Side chains at the interface of a minibinder and an IS200-like transposase

A tryptophan on a β-strand, with a cysteine beside it and several histidines nearby, marked the site we are about to look at. It belonged to a transposase IS200-like domain-containing protein from Pseudomonadota, and facing it was a 93-residue minibinder. Every structure and binding effect here was computed, and none was measured.

The target sequence: MTRLARLVVPSLAHHVTQRGNRRERVFFGDDDYEAYIGLLKAYAPKSGTRLIAWCLMPNHVHLLAVPETPDGLRALLGETHRRYTARINARNRWTGHLWGASTLR

The starting binder: DEMLARARLNFLRVAVELMKESVQALKNGEDIDAEGILETMKELLEVAKRAIKLVKGMKGIDPKILKEMKKNKKELKKLIKEFEKVFAELLSQ

This is the structural model for those sequences.
């Protein structure tokens, strides 16, 4: 069972889990993993979030990150996932949300 | 593919270090969410198990990566048991 997100505590490390919608795959080749990592690295500084580590699975991601503000994790995830979704939807001619619920610890 | 395997190993290494800090915080009597953190530790162990399974299926990967991942998984198990022991001791006070 996925635990509901806790209140974000700035300056502490958080474990973020983000799944694909309906637990479907979100990465379909090595280029997709690289694209996602590139987006994370580009948007972590802009969101005031230090990305410590990541573990990418075919249908979900695990992140260890330290936000400096209460909104830092949401900002990082929002920008990263919006752009990655656009990449995948455009390639497959899909519409709608690639990502499902996220879990914060 | 080797980049993914190394990232998965690094995740486990960082997870171990964070769990060590959590065990120490609990021992120090810090005001932490012990139940939530324990749940997170158990989830990180499940991440370790899945990550190892994925790396086992990858070809052309330095076999030391998988060896180190299994070592870190064992350390995660040890740290969960230690956290549970310390937490139980604090509750008995």
């Amino acid at each position: 069972m996925t635990r509901l997100a806790r209140l974000v505590v700035p300056s502490l490390a958080h474990h973020v889990t983000q799944r694909g919608n309906r637990r479907e795959r979100v990465f379909f080749g090595d280029d997709d993993y690289e694209a996602y990592i590139g987006l994370l690295k580009a948007y972590a500084p802009k969101s005031g979030t230090r990305l410590i580590a990541w573990c990418l699975m075919p249908n979900h991601v695990h992140l260890l990150a330290v936000p400096e503000t209460p909104d830092g994790l949401r900002a990082l995830l929002g920008e990263t996932h919006r752009r990655y979704t656009a990449r995948i939807n455009a390639r497959n001619r899909w519409t709608g949300h690639l990502w499902g619920a996220s879990t914060l610890r | 593919d080797e980049m993914l395997a190394r990232a998965r190993l690094n995740f486990l290494r960082v997870a171990v270090e964070l769990m060590k800090e959590s065990v120490q915080a609990l021992k120090n009597g810090e005001d932490i969410d012990a139940e939530g953190i324990l749940e997170t530790m158990k989830e990180l162990l499940e991440v370790a198990k899945r990550a190892i399974k994925l790396v086992k299926g990858m070809k052309g990967i330095d076999p030391k990566i998988l060896k180190e991942m299994k070592k870190n998984k064992k350390e995660l198990k040890k740290l969960i048991k230690e956290f549970e022991k310390v937490f139980a001791e604090l509750l008995s006070q």

Two binder helices lay against the site. From helix 1, F11, V14 and L18 covered a largely nonpolar patch around target A53, W54 and L64, while R8 hydrogen-bonded to the backbone of target L56. Helix 2 ran from target R105, past H15 and H62, to the loop holding M57 and P58. Each variant was made from, and compared with, the best design so far, which we will call the reference.

1. E43Y was predicted to be very harmful. In the reference, this helix 2 glutamate formed a salt bridge with target R105. With tyrosine in its place, the binder could not be positioned reliably, so there were no new contacts to read. Losing the negative charge, having to fit a bulky ring, or both may have been responsible.

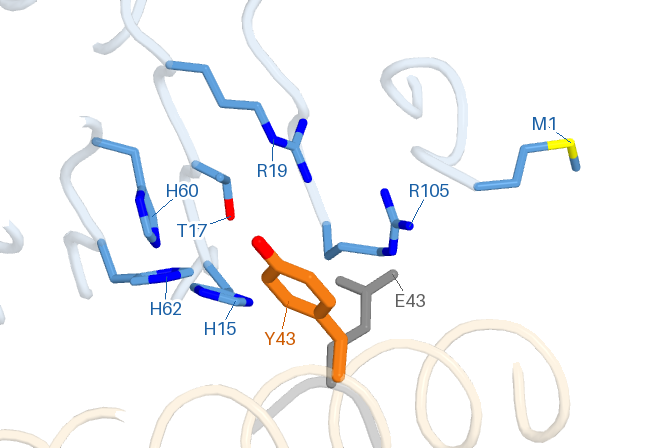
E43Y laid onto the reference pose near target H15, T17 and R105, with the old side chain gray, the new one orange and target residues blue. Here and below, any dashes link polar atoms that lie close in one sampled model; the text follows the consensus of the predictions, so the two can differ.

2. With R50E, the modelled interface improved greatly. The arginine, on helix 2, had rested against target M57; glutamate kept that contact and added a hydrogen bond to target H60. The new bond may have helped, but so may simply removing a long, positively charged side chain from this spot. The variant became the reference.

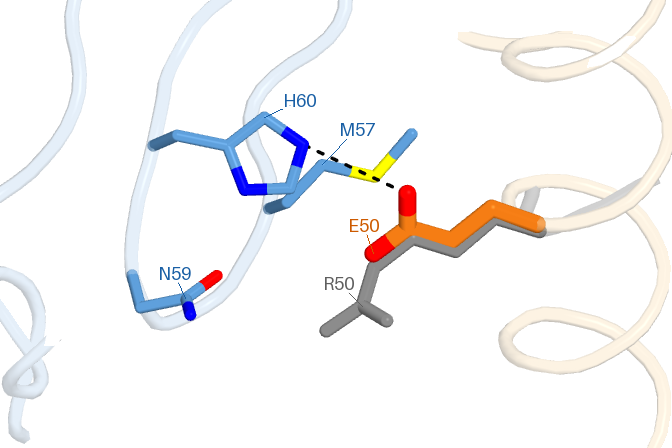
R50E beside target M57, N59 and H60.

3. L54Q was computed to be strongly unfavorable. Binder L54, further along helix 2, had nestled against the target's loop residues M57 and P58, whereas glutamine only grazed them. Methionine and proline offer a greasy surface, which probably suited leucine much better than a polar amide.

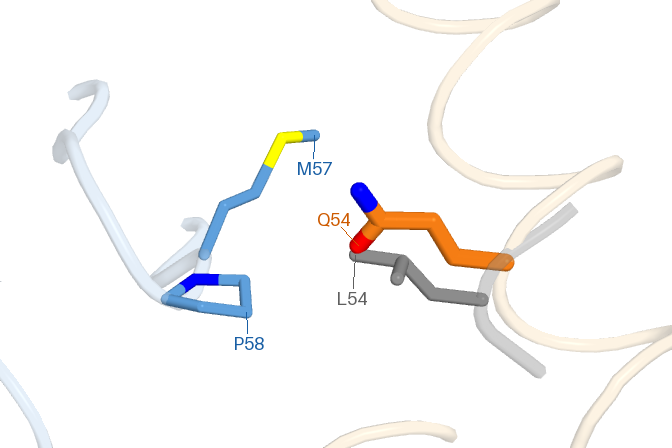
L54Q facing target M57 and P58.

4. T40Q+V47M was predicted to be harmless but no better, and was not kept. On helix 2, T40 had leaned on target R105; glutamine instead met target A5 and L7 and hydrogen-bonded to H15. Binder V47 had touched target H62, and methionine extended that reach to C55 and M57. Elsewhere, binder L18 and I32 gained contacts along target L7 to V9, but the salt bridges from binder D33 to target R6 and from binder E43 to target R105 disappeared. Gains and losses may have cancelled.

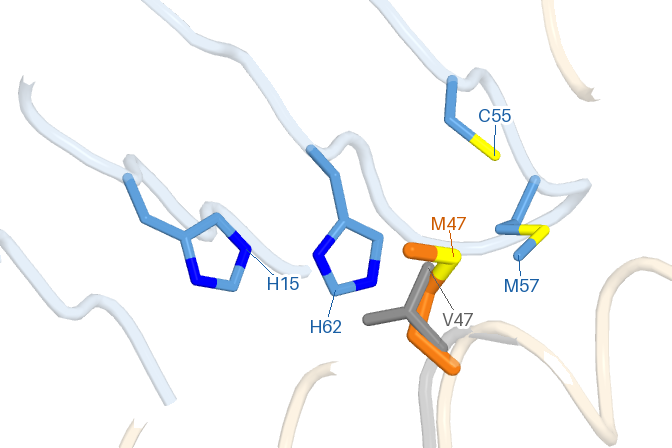
V47M among target H15, C55, M57 and H62.

5. The modelled interface deteriorated sharply with V14I+A51L. Binder V14, on helix 1, had sat against target I52, A53 and L64, while A51, on helix 2, had just brushed target C55 and M57. The variant gave no dependable binding arrangement. Both mutations added bulk, so crowding was plausible, although neither could be singled out.

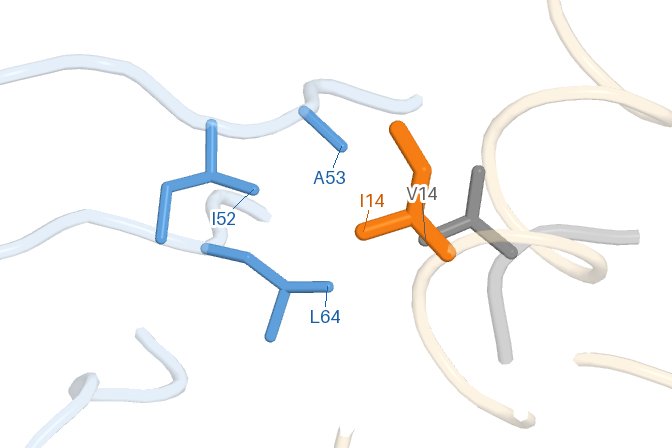
V14I with target I52, A53 and L64.

6. V47F was computed to be highly unfavorable. Valine had offered a compact nonpolar surface to target H62; with phenylalanine, the binder's placement became uncertain. A flexible methionine had been tolerated here alongside T40Q, which suggested that the trouble lay in the width and rigidity of the ring.

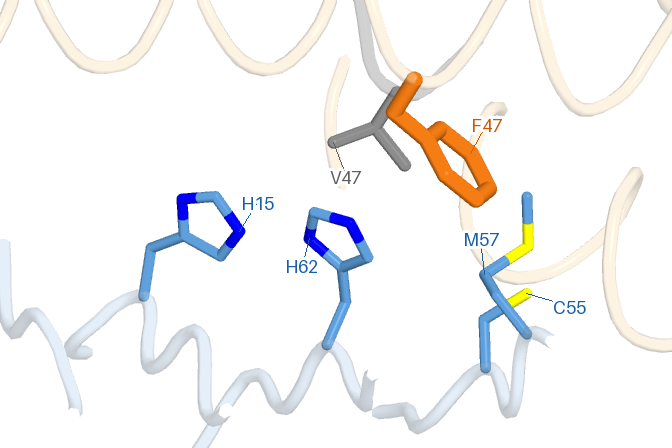
V47F near target H15, C55, M57 and H62.

7. V47Q was predicted to be severely harmful. In place of a complex with valine against target H62, there was no arrangement that could be trusted. Glutamine is about as long and flexible as methionine, so polarity was the likelier problem: an amide is costly to bury unless it finds hydrogen-bond partners.

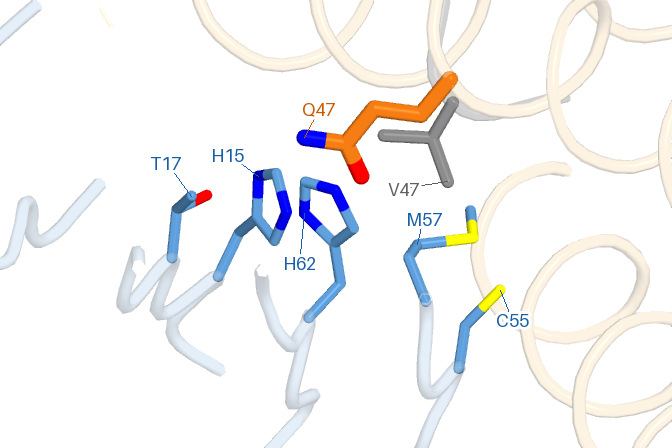
V47Q superimposed on the reference pose, with target H15, T17, C55, M57 and H62.

8. D1S+E50M was predicted to be helpful. Binder D1, at the amino terminus, had held a negative charge close to target D30 and E34; neutral serine merely skimmed D30, and binder M3 gained a contact with target E34. At binder position 50, methionine stayed against target M57 but gave up the hydrogen bond to H60. Relief of charge repulsion was a reasonable explanation, though the mutations were not tested separately. Both were carried into the new reference.

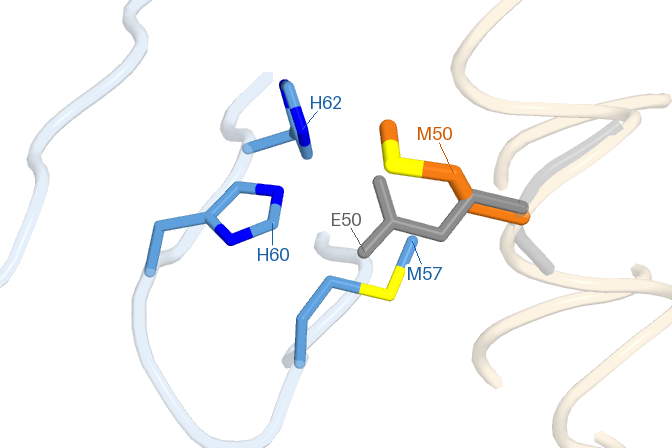
E50M alongside target M57, H60 and H62.

9. With V14I+L44S, the modelled interface deteriorated. Isoleucine retained valine's contacts with target I52 and L64 but lost A53. On helix 2, L44 had lain against target H15, which serine scarcely reached. Binder F11 and T40 picked up contacts with that histidine, and binder E43 hydrogen-bonded to target T17, without making up the difference. Either a poorer fit at position 14 or the missing leucine surface could have accounted for the result.

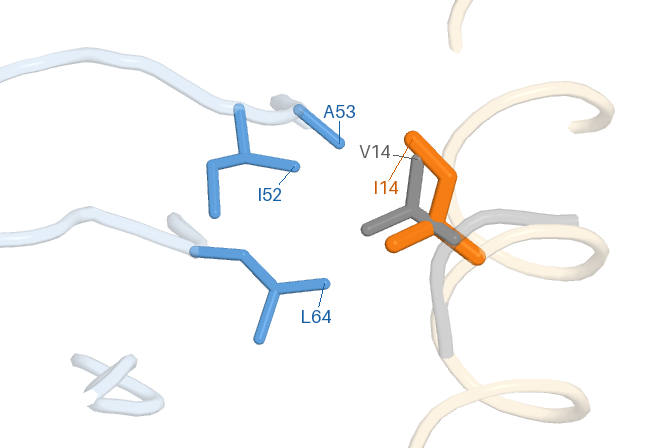
V14I next to target I52, A53 and L64.

10. F11V was computed to be very unfavorable. This helix 1 phenylalanine had spanned the target's strands, touching A53, W54 and C55 on one and H62, L63 and L64 on another. With valine, no convincing complex emerged. Although still hydrophobic, valine was presumably too short to cover that surface.

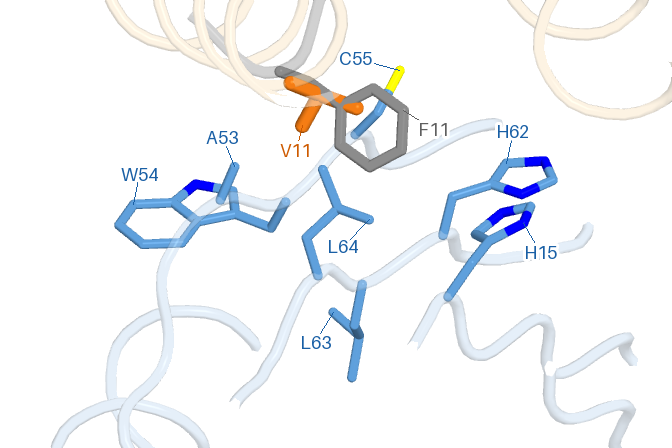
F11V overlaid on the reference pose, with target H15, A53 to C55 and H62 to L64.

11. M50G left the modelled interface about as good as before, and the reference kept methionine. With no side chain, glycine all but lost the contact with target M57, while binder E43 regained packing against target R105. Packing from position 50 therefore seemed to matter little. In hindsight, the gain from R50E may have owed much to the departure of arginine.

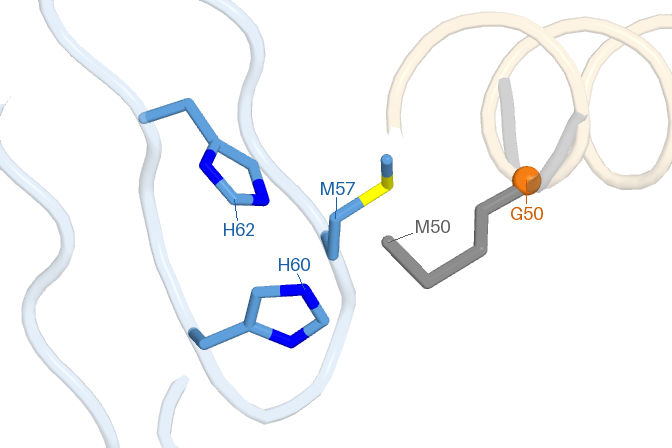
M50G close to target M57, H60 and H62.

12. F11W was predicted to be highly harmful. Tryptophan still lay on target A53, W54, C55 and L64, but lost the contacts that phenylalanine had made with H62 and L63. The larger double ring apparently could not settle into the same space, so more aromatic surface did not mean more coverage.

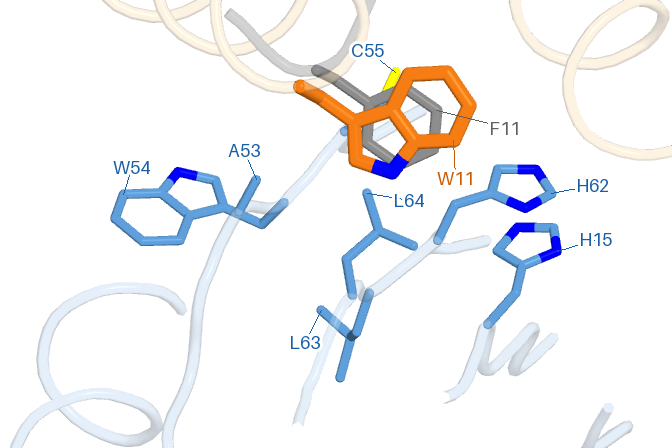
F11W facing target H15, A53 to C55 and H62 to L64.

13. The modelled interface deteriorated greatly with F11A+E39F. Alanine removed the ring that had covered the target's strands, and phenylalanine at position 39 removed a helix 2 carboxylate that had paired with target R105. Where the binder would sit was no longer clear. Given F11V, losing the ring could have been enough, but the share due to E39F remained unknown.

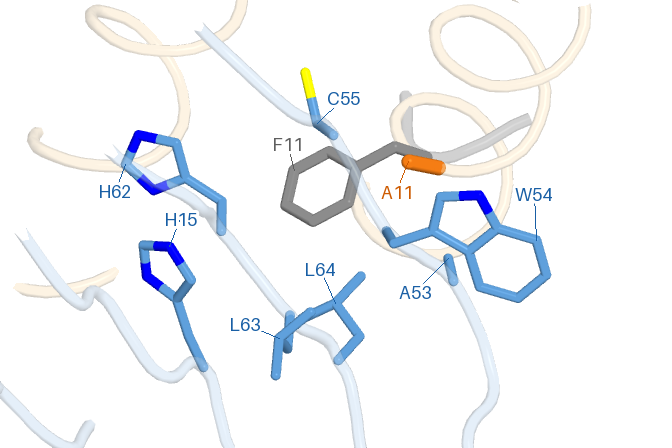
F11A placed on the reference pose, near target H15, A53 to C55 and H62 to L64.

14. F11I+L18S was computed to be strongly unfavorable. Binder F11 had covered the patch around target W54 and H62, and L18, two turns along helix 1, had touched target A13 and L64. The variant yielded no credible placement. Trading a flat ring for a branched chain and a leucine for a small polar residue probably eroded the helix's hydrophobic face, in proportions we could not tell.

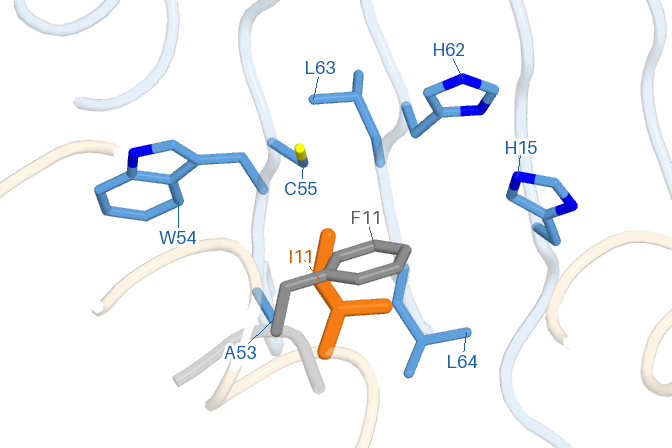
F11I with target H15, A53 to C55 and H62 to L64.

15. F11Y was predicted to be harmful. Tyrosine preserved contacts with target A53, W54, C55, H62 and L64, lost L63, and made a hydrogen bond to target H15. The penalty was smaller than for valine or tryptophan, consistent with its close resemblance to phenylalanine. Even so, the new bond seemingly did not repay the cost of accommodating a hydroxyl and stripping away its water.

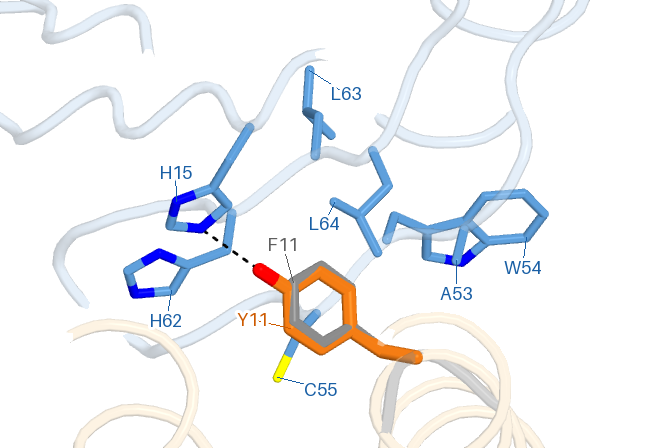
F11Y among target H15, A53 to C55 and H62 to L64.

16. S22A+V47I was computed to be unfavorable. Neither serine nor alanine at position 22, on helix 1, made a lasting contact with the target, and isoleucine at position 47 rested on target H62 just as valine had. The contacts did not explain this decline or show which mutation caused it.

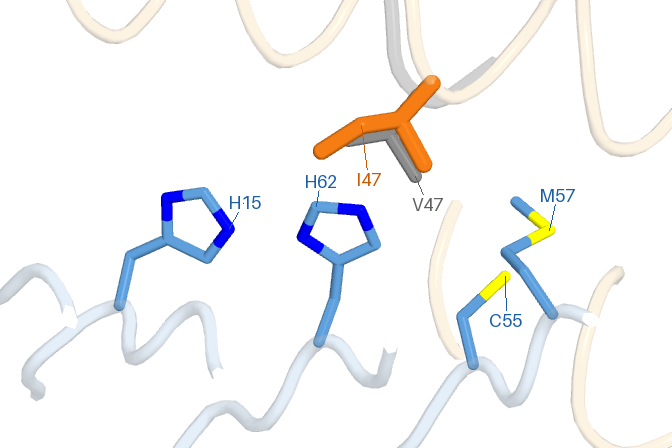
V47I beside target H15, C55, M57 and H62.

17. A15I was predicted to be harmless, with no real gain, and the reference stood. Alanine, on helix 1, had hardly reached target L64, whereas isoleucine settled against it. Binder L18 shifted from target A13 and L64 to V8, binder I32 met target V9, and binder F11 lost target L63. The added bulk appeared mainly to redistribute the packing.

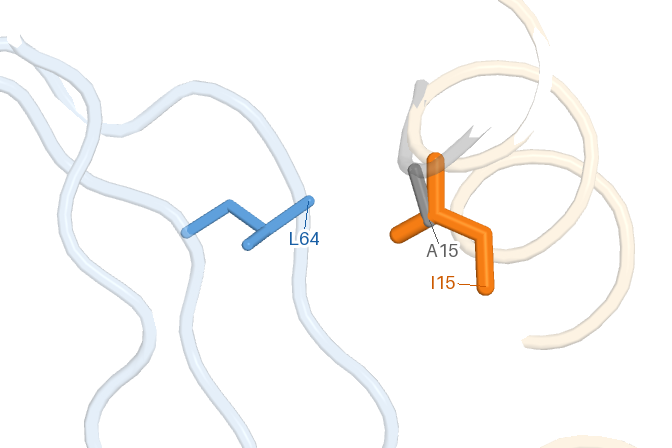
A15I opposite target L64.

18. With A7D, the modelled interface improved. This helix 1 alanine had lain against target W54; aspartate maintained the contact and added a hydrogen bond to the same residue. Tryptophan's ring NH can donate to a carboxylate, which may explain why a charged residue suited this spot. Binder E39 also gained a salt bridge with target R6, and the variant became the reference.

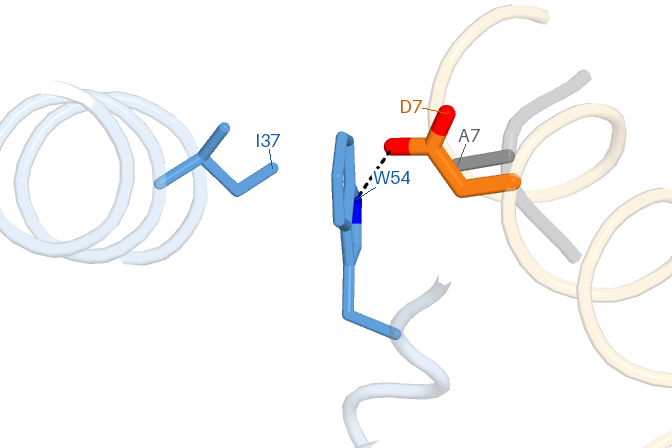
A7D with target I37 and W54.

The best design overall thus carried D1S+A7D+R50M, with position 50 having passed through glutamate. It was predicted to be far better than the start, and its interface was modelled with confidence.

Its sequence: SEMLARDRLNFLRVAVELMKESVQALKNGEDIDAEGILETMKELLEVAKMAIKLVKGMKGIDPKILKEMKKNKKELKKLIKEFEKVFAELLSQ

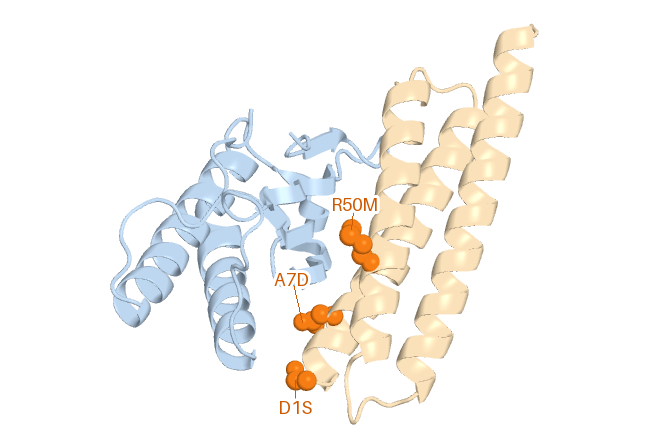
The whole final complex, with the target pale blue, the binder pale orange and the side chains that differ from the start as orange spheres.

So what did this target want from a binder? The predictions favored a closely fitted hydrophobic center, with phenylalanine at binder position 11 spanning the target strands that carried W54 and H62. Valine, tryptophan and even tyrosine did worse there. Binder V14 and L18 continued that surface over target L64, and binder L44 covered target H15, although the case for keeping these three came only from paired mutations. On helix 2, the predictions also favored leucine at position 54, against target M57 and P58, and a nonpolar, nonaromatic residue at 47, where nothing tried surpassed valine.

Around that center, they favored suitable polar partners: aspartate at binder position 7 for target W54, and glutamate over tyrosine at 43. Binder E39 and E43 paired with target R105 at the start and with R6 in the final model. A neutral first residue near target D30 and E34 was part of a favorable pair, and binder position 50 accepted glutamate, methionine or glycine. The things to avoid, by these predictions, were arginine at binder position 50, glutamine at the nonpolar contacts made by 47 and 54, a bulky ring at 43 or 47, and replacing the phenylalanine at 11.